# Mutating a minibinder against a glyoxalase-like protein

The target was a glyoxalase-like domain-containing protein.

Target sequence: MTETNEPAETAETADTPRTAETPAPATPAPLHWKLVIDCANPQSQADFWAAALHYAVEDNSAFIERLLELGAVPREAVVEFHARLAFRDLVAVRHPDDPYDQDSGTGLGRRLLFQRVPEAKTGKNRLHLDLHPAAGEREGEVERLERLGASVLRRVKEPGGEWVVMADPEGNEFCVQ

Starting binder: MTDAERLALMYELLVRLEAALKNDDGSDASKAEIKRLRKQIWALFRPVFYGGNAEVPDWYADD

Here is the predicted structure of the unmutated complex.
Amino acid sequence: MTETNEPAETAETADTPRTAETPAPATPAPLHWKLVIDCANPQSQADFWAAALHYAVEDNSAFIERLLELGAVPREAVVEFHARLAFRDLVAVRHPDDPYDQDSGTGLGRRLLFQRVPEAKTGKNRLHLDLHPAAGEREGEVERLERLGASVLRRVKEPGGEWVVMADPEGNEFCVQ
Amino acid sequence: MTDAERLALMYELLVRLEAALKNDDGSDASKAEIKRLRKQIWALFRPVFYGGNAEVPDWYADD
Repeated sequence: MTETNEPAETAETADTPRTAETPAPATPAPLHWKLVIDCANPQSQADFWAAALHYAVEDNSAFIERLLELGAVPREAVVEFHARLAFRDLVAVRHPDDPYDQDSGTGLGRRLLFQRVPEAKTGKNRLHLDLHPAAGEREGEVERLERLGASVLRRVKEPGGEWVVMADPEGNEFCVQ
Repeated sequence: MTDAERLALMYELLVRLEAALKNDDGSDASKAEIKRLRKQIWALFRPVFYGGNAEVPDWYADD
């Protein structure tokens, strides 16, 4: 049985004709990733970005309690945040629909991990997020993000579109498309 | 190794650490086992909860 190559308007589904029983080479699984963001204050950065993205702040408190009980984390590494135990130097936010480890609160999908570092930001970031609100919602989102503590750096108009360049409360640049 | 795999190994080690603490007879051997388990847990904890390039204290470094 031979399949016909029909590249037509049926785009994605018509792309791979196959002949008989030679197995396709295995495709390596895509890498999983998390984004780590250095910051001065991981608690306030996580609160901003969770609110900005409608993500969840990870709740590590049950895990921290067990680690403290067993002496597997020093007390100096633990603080109170939102009325529960949290790690002093790190807070992560996770996409609410992605899998997470319920016992530790750790996101296993889309995840931003804010970690405290002593070094101040000293230049433009070489990575940034583009946020994509629904059509017609850009300016309402910019206004909402300003109320959360972001600031507008500049507004861009080009033949290919419009967007707003913003900074988060620690000066990290991002775009609202 | 994925963060899910690291977490699964940490949970196994936490069960062993709990048993070691319960069975601690104060001997040098008991103390060494507890320290070894805490170091193994820390080694798995670090990459899940800190970025790989973070400067973090080794909570269970040798003396």

All structures and binding effects described here were computed, and none were measured.

## 1. W42F

The way I read the prediction, W42F was a non-event for binding. Neither ring at this position in the binder's second helix kept steady contact with the target. Binder Y60 lost its hydrogen bond to the target's G71 backbone at no apparent cost, and the starting sequence remained the working design.

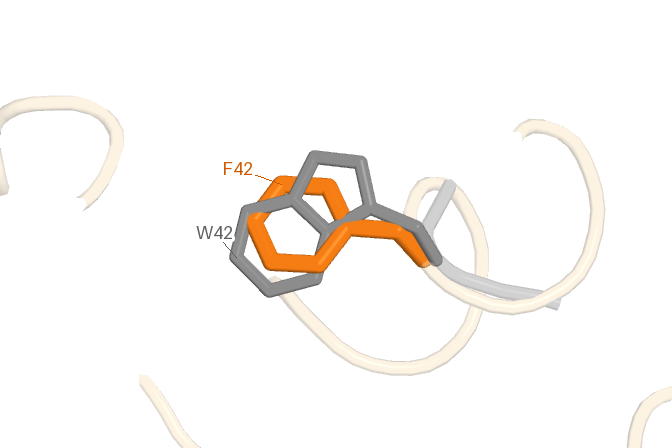
W42F, with no target residue near enough to draw; in the close-ups, old side chains are gray, new ones orange and target residues blue. In every panel, a dashed line is a polar contact in that particular model; a bond that most other predictions lack is treated as absent in the text.

## 2. L17W + R38N

Once L17W + R38N was in the sequence, predicted affinity was far lower. L17, in the first helix, had rested against target L70, while R38, in the second, had hydrogen-bonded to the backbone of target L70 and G71. The mutant had no reliable pose. Tryptophan's bulk or asparagine's short reach could have been responsible, and both were dropped.

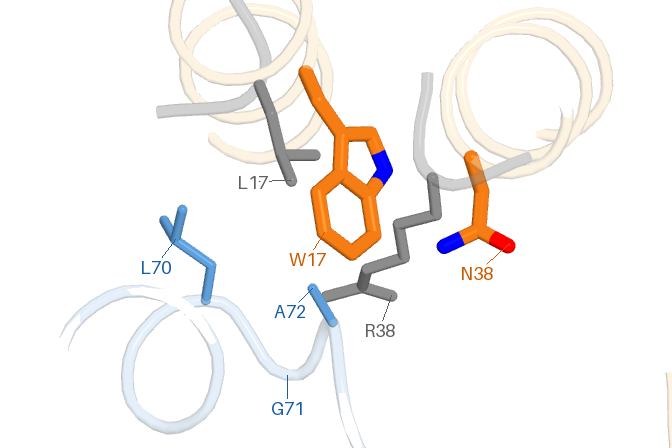
L17W + R38N beside target L70, G71 and A72.

## 3. F45W

Relative to the working design, F45W seemed to leave predicted complex formation unaffected. In the second helix, phenylalanine had met target F63, L67 and F87, and tryptophan kept only F63 and F87. This greasy patch apparently tolerated a larger ring without rewarding it, so F45 stayed.

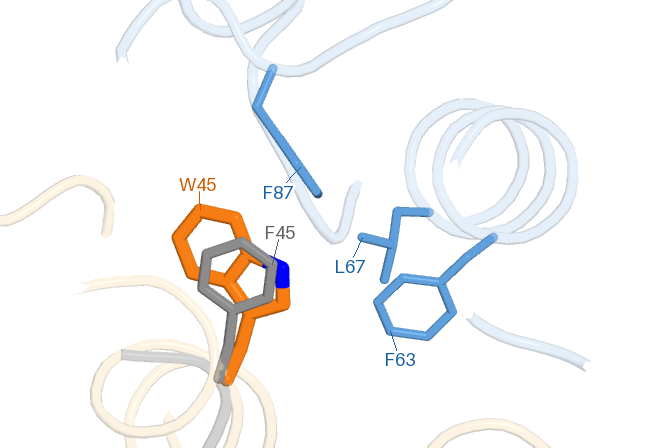
F45W with target F63, L67 and F87.

## 4. L21M + Y50K

Judged against the working design, L21M + Y50K conferred no real change in modelled binding. Methionine took over leucine's contact with target L70. In the loop after the second helix, lysine gave up tyrosine's contact with target L90 and only grazed Q115, while binder F45 slipped off target F63 and L67. Tyrosine looked dispensable, but neither mutation was kept.

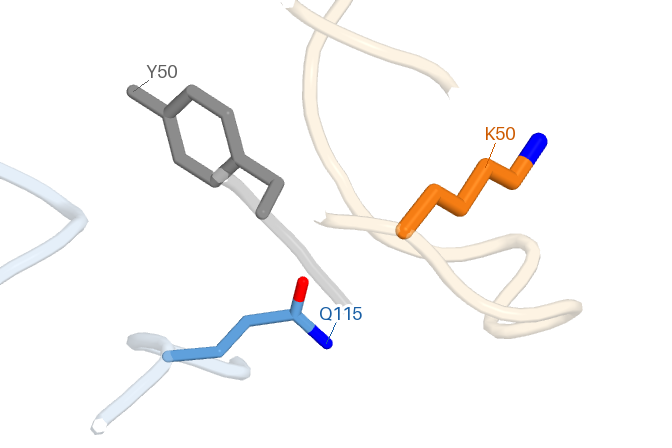
Y50K near target Q115, with the old binder overlaid on the new pose.

## 5. L7Q + L14V

L7Q + L14V appeared to impair predicted binding severely, leaving no trustworthy pose. Both leucines belonged to the first helix, with L7 against target D101 and T106, and L14 against target L67 and L70. Making one polar and the other shorter plausibly weakened that helix's grip at both sites. The pair was discarded.

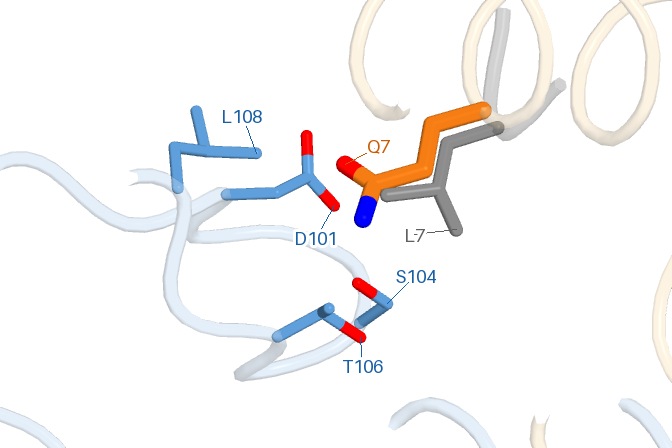
L7Q among target D101, S104, T106 and L108.

## 6. L17F + E18R

As I see the prediction, L17F + E18R was a loss for binding. Phenylalanine kept target L70 and reached A72, but binder L14 and R38 lost their contacts with L70. Arginine at position 18 erased a salt bridge to target R66 and put like charges close together. That seemed a likely cost, though the ring may have contributed. Neither stayed.

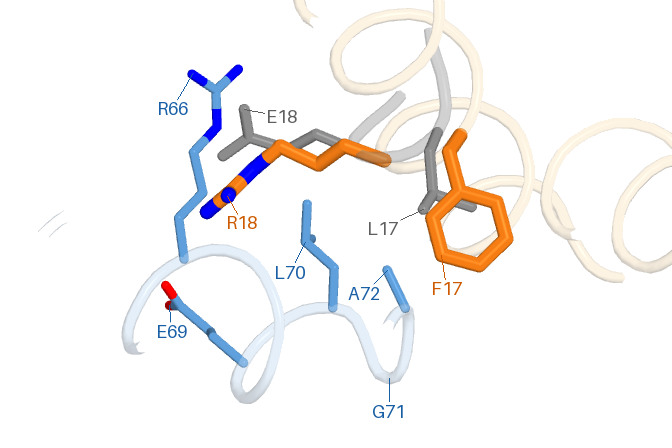
L17F + E18R beside target R66, E69, L70, G71 and A72.

## 7. L21R + F49L

With L21R + F49L in place, expected affinity was lower. Arginine still touched target L70 and added a hydrogen bond to the E69 backbone. At the end of the second helix, leucine kept target F87 and L90 but lost F63. Binder A4, L14 and V48 also shed contacts, suggesting a looser fit overall, and the mutant was set aside.

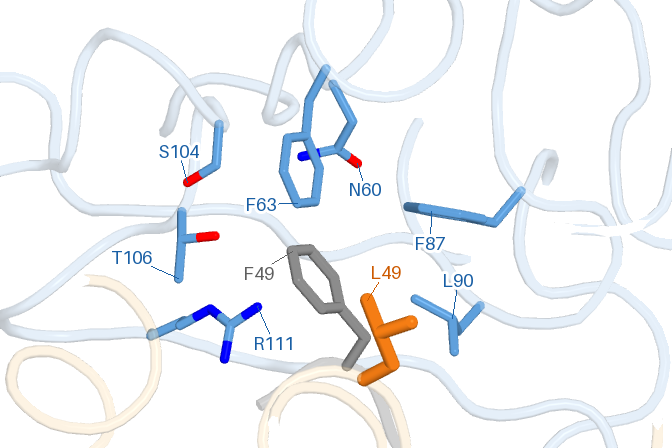
F49L surrounded by target residues including F63, F87 and L90.

## 8. Y60F

Compared with the working design, Y60F seemed to favor complex formation in the model. Near the end of the binder's tail, tyrosine had hydrogen-bonded to the backbone of target G71, A72 and V73. Phenylalanine kept only the packing against A72. Perhaps those bonds had not repaid the cost of stripping water from the hydroxyl. This mutant became the working design.

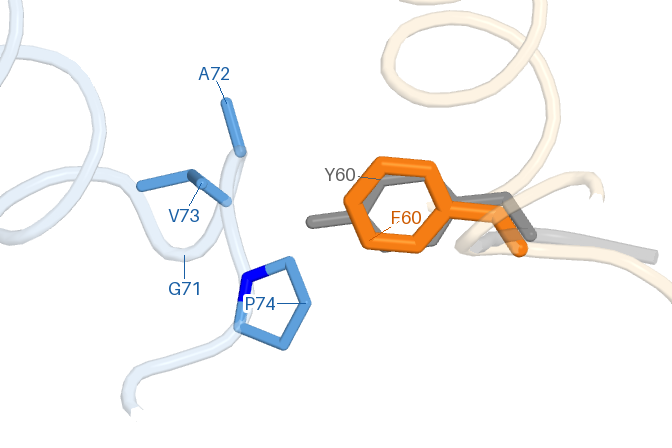
Y60F beside target G71, A72, V73 and P74.

## 9. L17H

Judged against the new working design, L17H conferred greatly diminished predicted binding and was dropped. Histidine still touched target L70, and the only contact lost was binder R38's packing on target G71, too little to explain the fall. Every ring tried at position 17 had come in a weaker mutant, hinting that compact, nonpolar leucine fitted best.

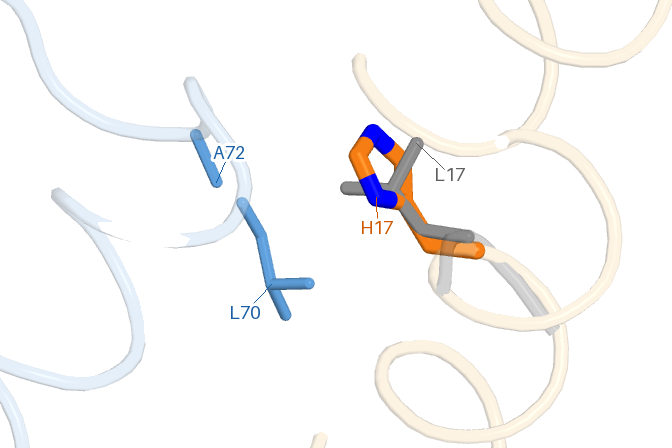
L17H next to target L70 and A72.

## 10. W42F + Y50A

W42F + Y50A appeared to improve modelled binding, and both were carried forward. Position 42 still had no steady target contact, and alanine touched target L90 as tyrosine had. Binder F45 traded target F63 for L90, which binder F49 released. W42F alone had been neutral earlier, pointing toward Y50A, although the pair may have acted together. A smaller residue perhaps let the neighboring rings resettle.

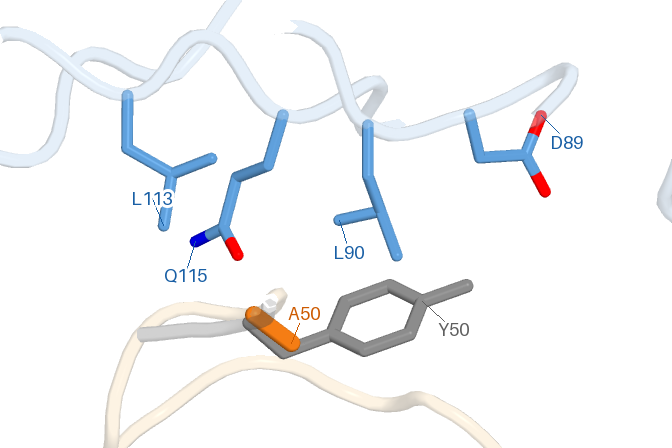
Y50A near target D89, L90, L113 and Q115.

## 11. L14M + V15D

To my eye, L14M + V15D was a predicted gain for binding. Methionine retained leucine's contacts with target L67 and L70 and extended to F63 and R66. Valine had only brushed target R66, whereas aspartate formed a salt bridge with it, alongside binder E18. Flexible packing and complementary charge could each have helped, and both joined the working design.

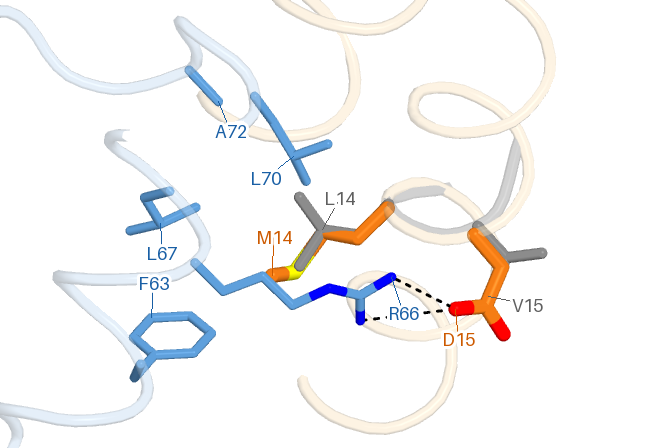
L14M + V15D against target F63, R66, L67, L70 and A72.

## 12. R38T + A50Y

Once R38T + A50Y went in, computed affinity was lower. Threonine lost arginine's hydrogen bonds to the backbone of target L70 and G71, and scarcely reached G71 and A72. Tyrosine still met target L90, but binder F45 and F49 reverted to their earlier contacts. Either the lost reach or the restored bulk could have hurt, so R38 and A50 stayed.

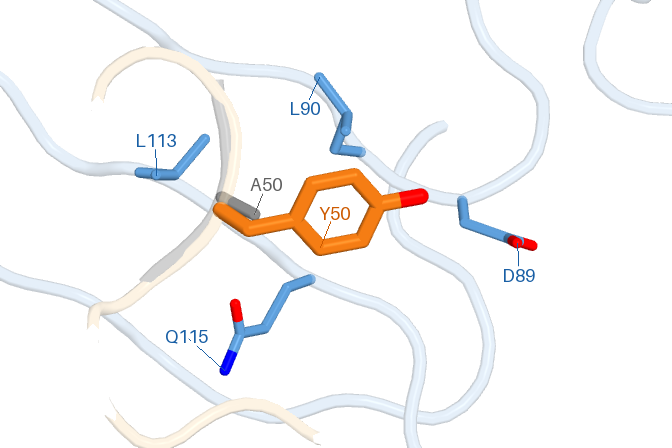
A50Y near target D89, L90, L113 and Q115.

## 13. L7A + E18W

Relative to the working design, L7A + E18W seemed to strongly disfavor predicted complex formation, and no dependable pose emerged. Alanine removed most of the side chain that had met target D101 and T106. Tryptophan could not replace glutamate's salt bridge to target R66. Both positions had featured in weaker mutants before, though never alone, and the pair was rejected.

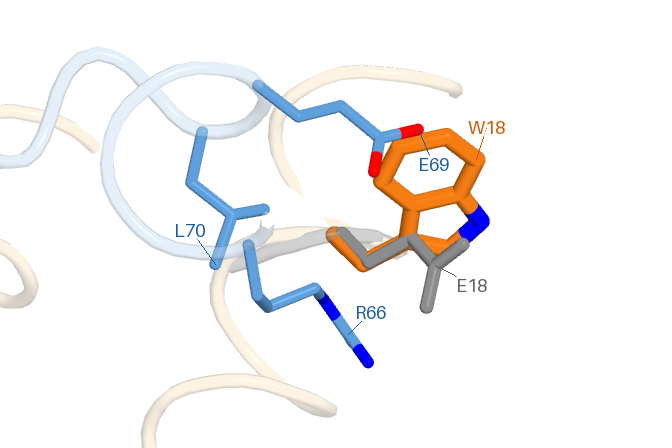
E18W beside target R66, E69 and L70.

## 14. M14L + F45Y

Set against the working design, M14L + F45Y conferred diminished binding in the model. Leucine kept target L67 and L70 but gave up F63 and R66. Tyrosine preserved the contacts with target F87 and L90 while bringing a hydroxyl to a nonpolar patch. The result was consistent with methionine being useful, without isolating its effect. Neither mutation was kept.

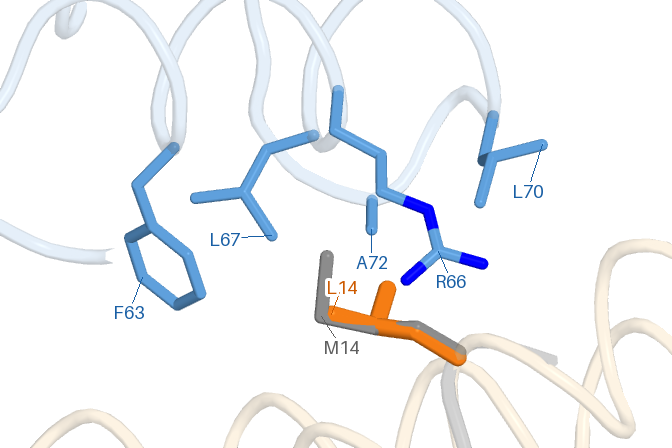
M14L with target F63, R66, L67, L70 and A72.

## 15. P47I

P47I appeared to have no effect on predicted binding. This second-helix position hydrogen-bonded to target K34 through its own backbone, and isoleucine did the same. That probably explained why the side chain mattered little, and proline stayed.

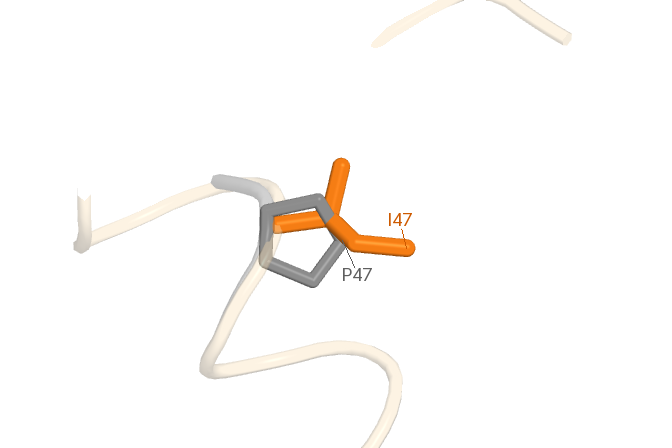
P47I, with no target residue close enough to be drawn.

## 16. V56I + W59P

The way I read it, V56I + W59P was a gain for predicted binding, and both tail mutations were kept. Valine had made no steady contact, and isoleucine just grazed target L90. Tryptophan had covered target V73, P74 and A77, while proline met only P74. The contacts did not explain the gain, though proline may have stiffened the tail.

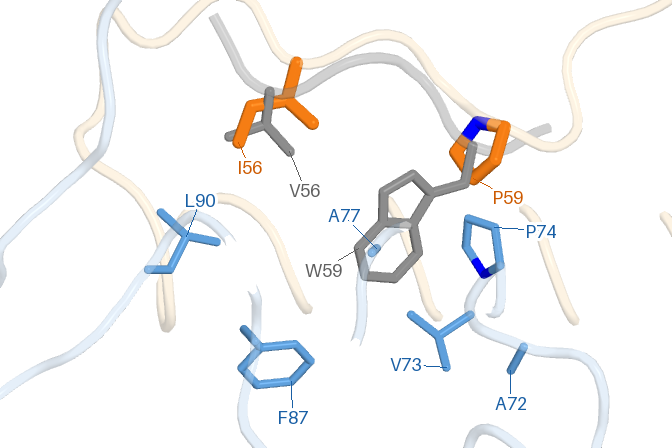
V56I + W59P near target A72, V73, P74, A77, F87 and L90.

## What this target wants from a binder

The best design carried L14M + V15D + W42F + Y50A + V56I + W59P + Y60F. Its predicted binding was far better than the starting binder's, with a confidently modelled interface.

Final binder: MTDAERLALMYELMDRLEAALKNDDGSDASKAEIKRLRKQIFALFRPVFAGGNAEIPDPFADD

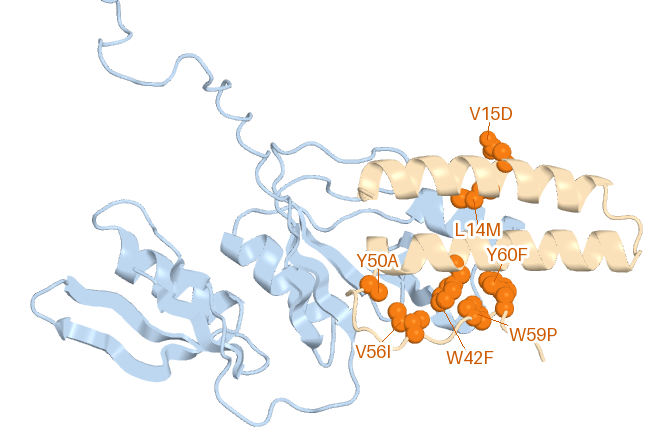
The final complex, with the target pale blue, the binder pale orange and side chains that differ from the start shown as orange spheres.

The predictions favored a nonpolar face against target F63, L67, L70, F87 and L90. The binder supplied it with methionine at 14, leucines at 17 and 21, and phenylalanines at 45 and 49. They also favored leucine at 7 against target D101 and T106, acids at 15 and 18 facing target R66, and a long arginine at 38 reaching the backbone of target L70 and G71.

Binder D3 paired with target K34, M10 met target F63, and Y11 hydrogen-bonded to target D101 and S104, but none was varied. Binder positions 47, 48 and 51 made their hydrogen bonds through the backbone. In the binder's tail, the favored designs had a small residue at 50, isoleucine at 56, proline at 59 and a ring without a hydroxyl at 60.

The predictions argued against rings at 17, most clearly histidine. On weaker evidence from paired mutations, they also disfavored small or polar residues at 7, losing the acid at 18, and shortening 14, 38 or 49. Extra hydrogen bonds or a larger side chain did not reliably improve predicted binding.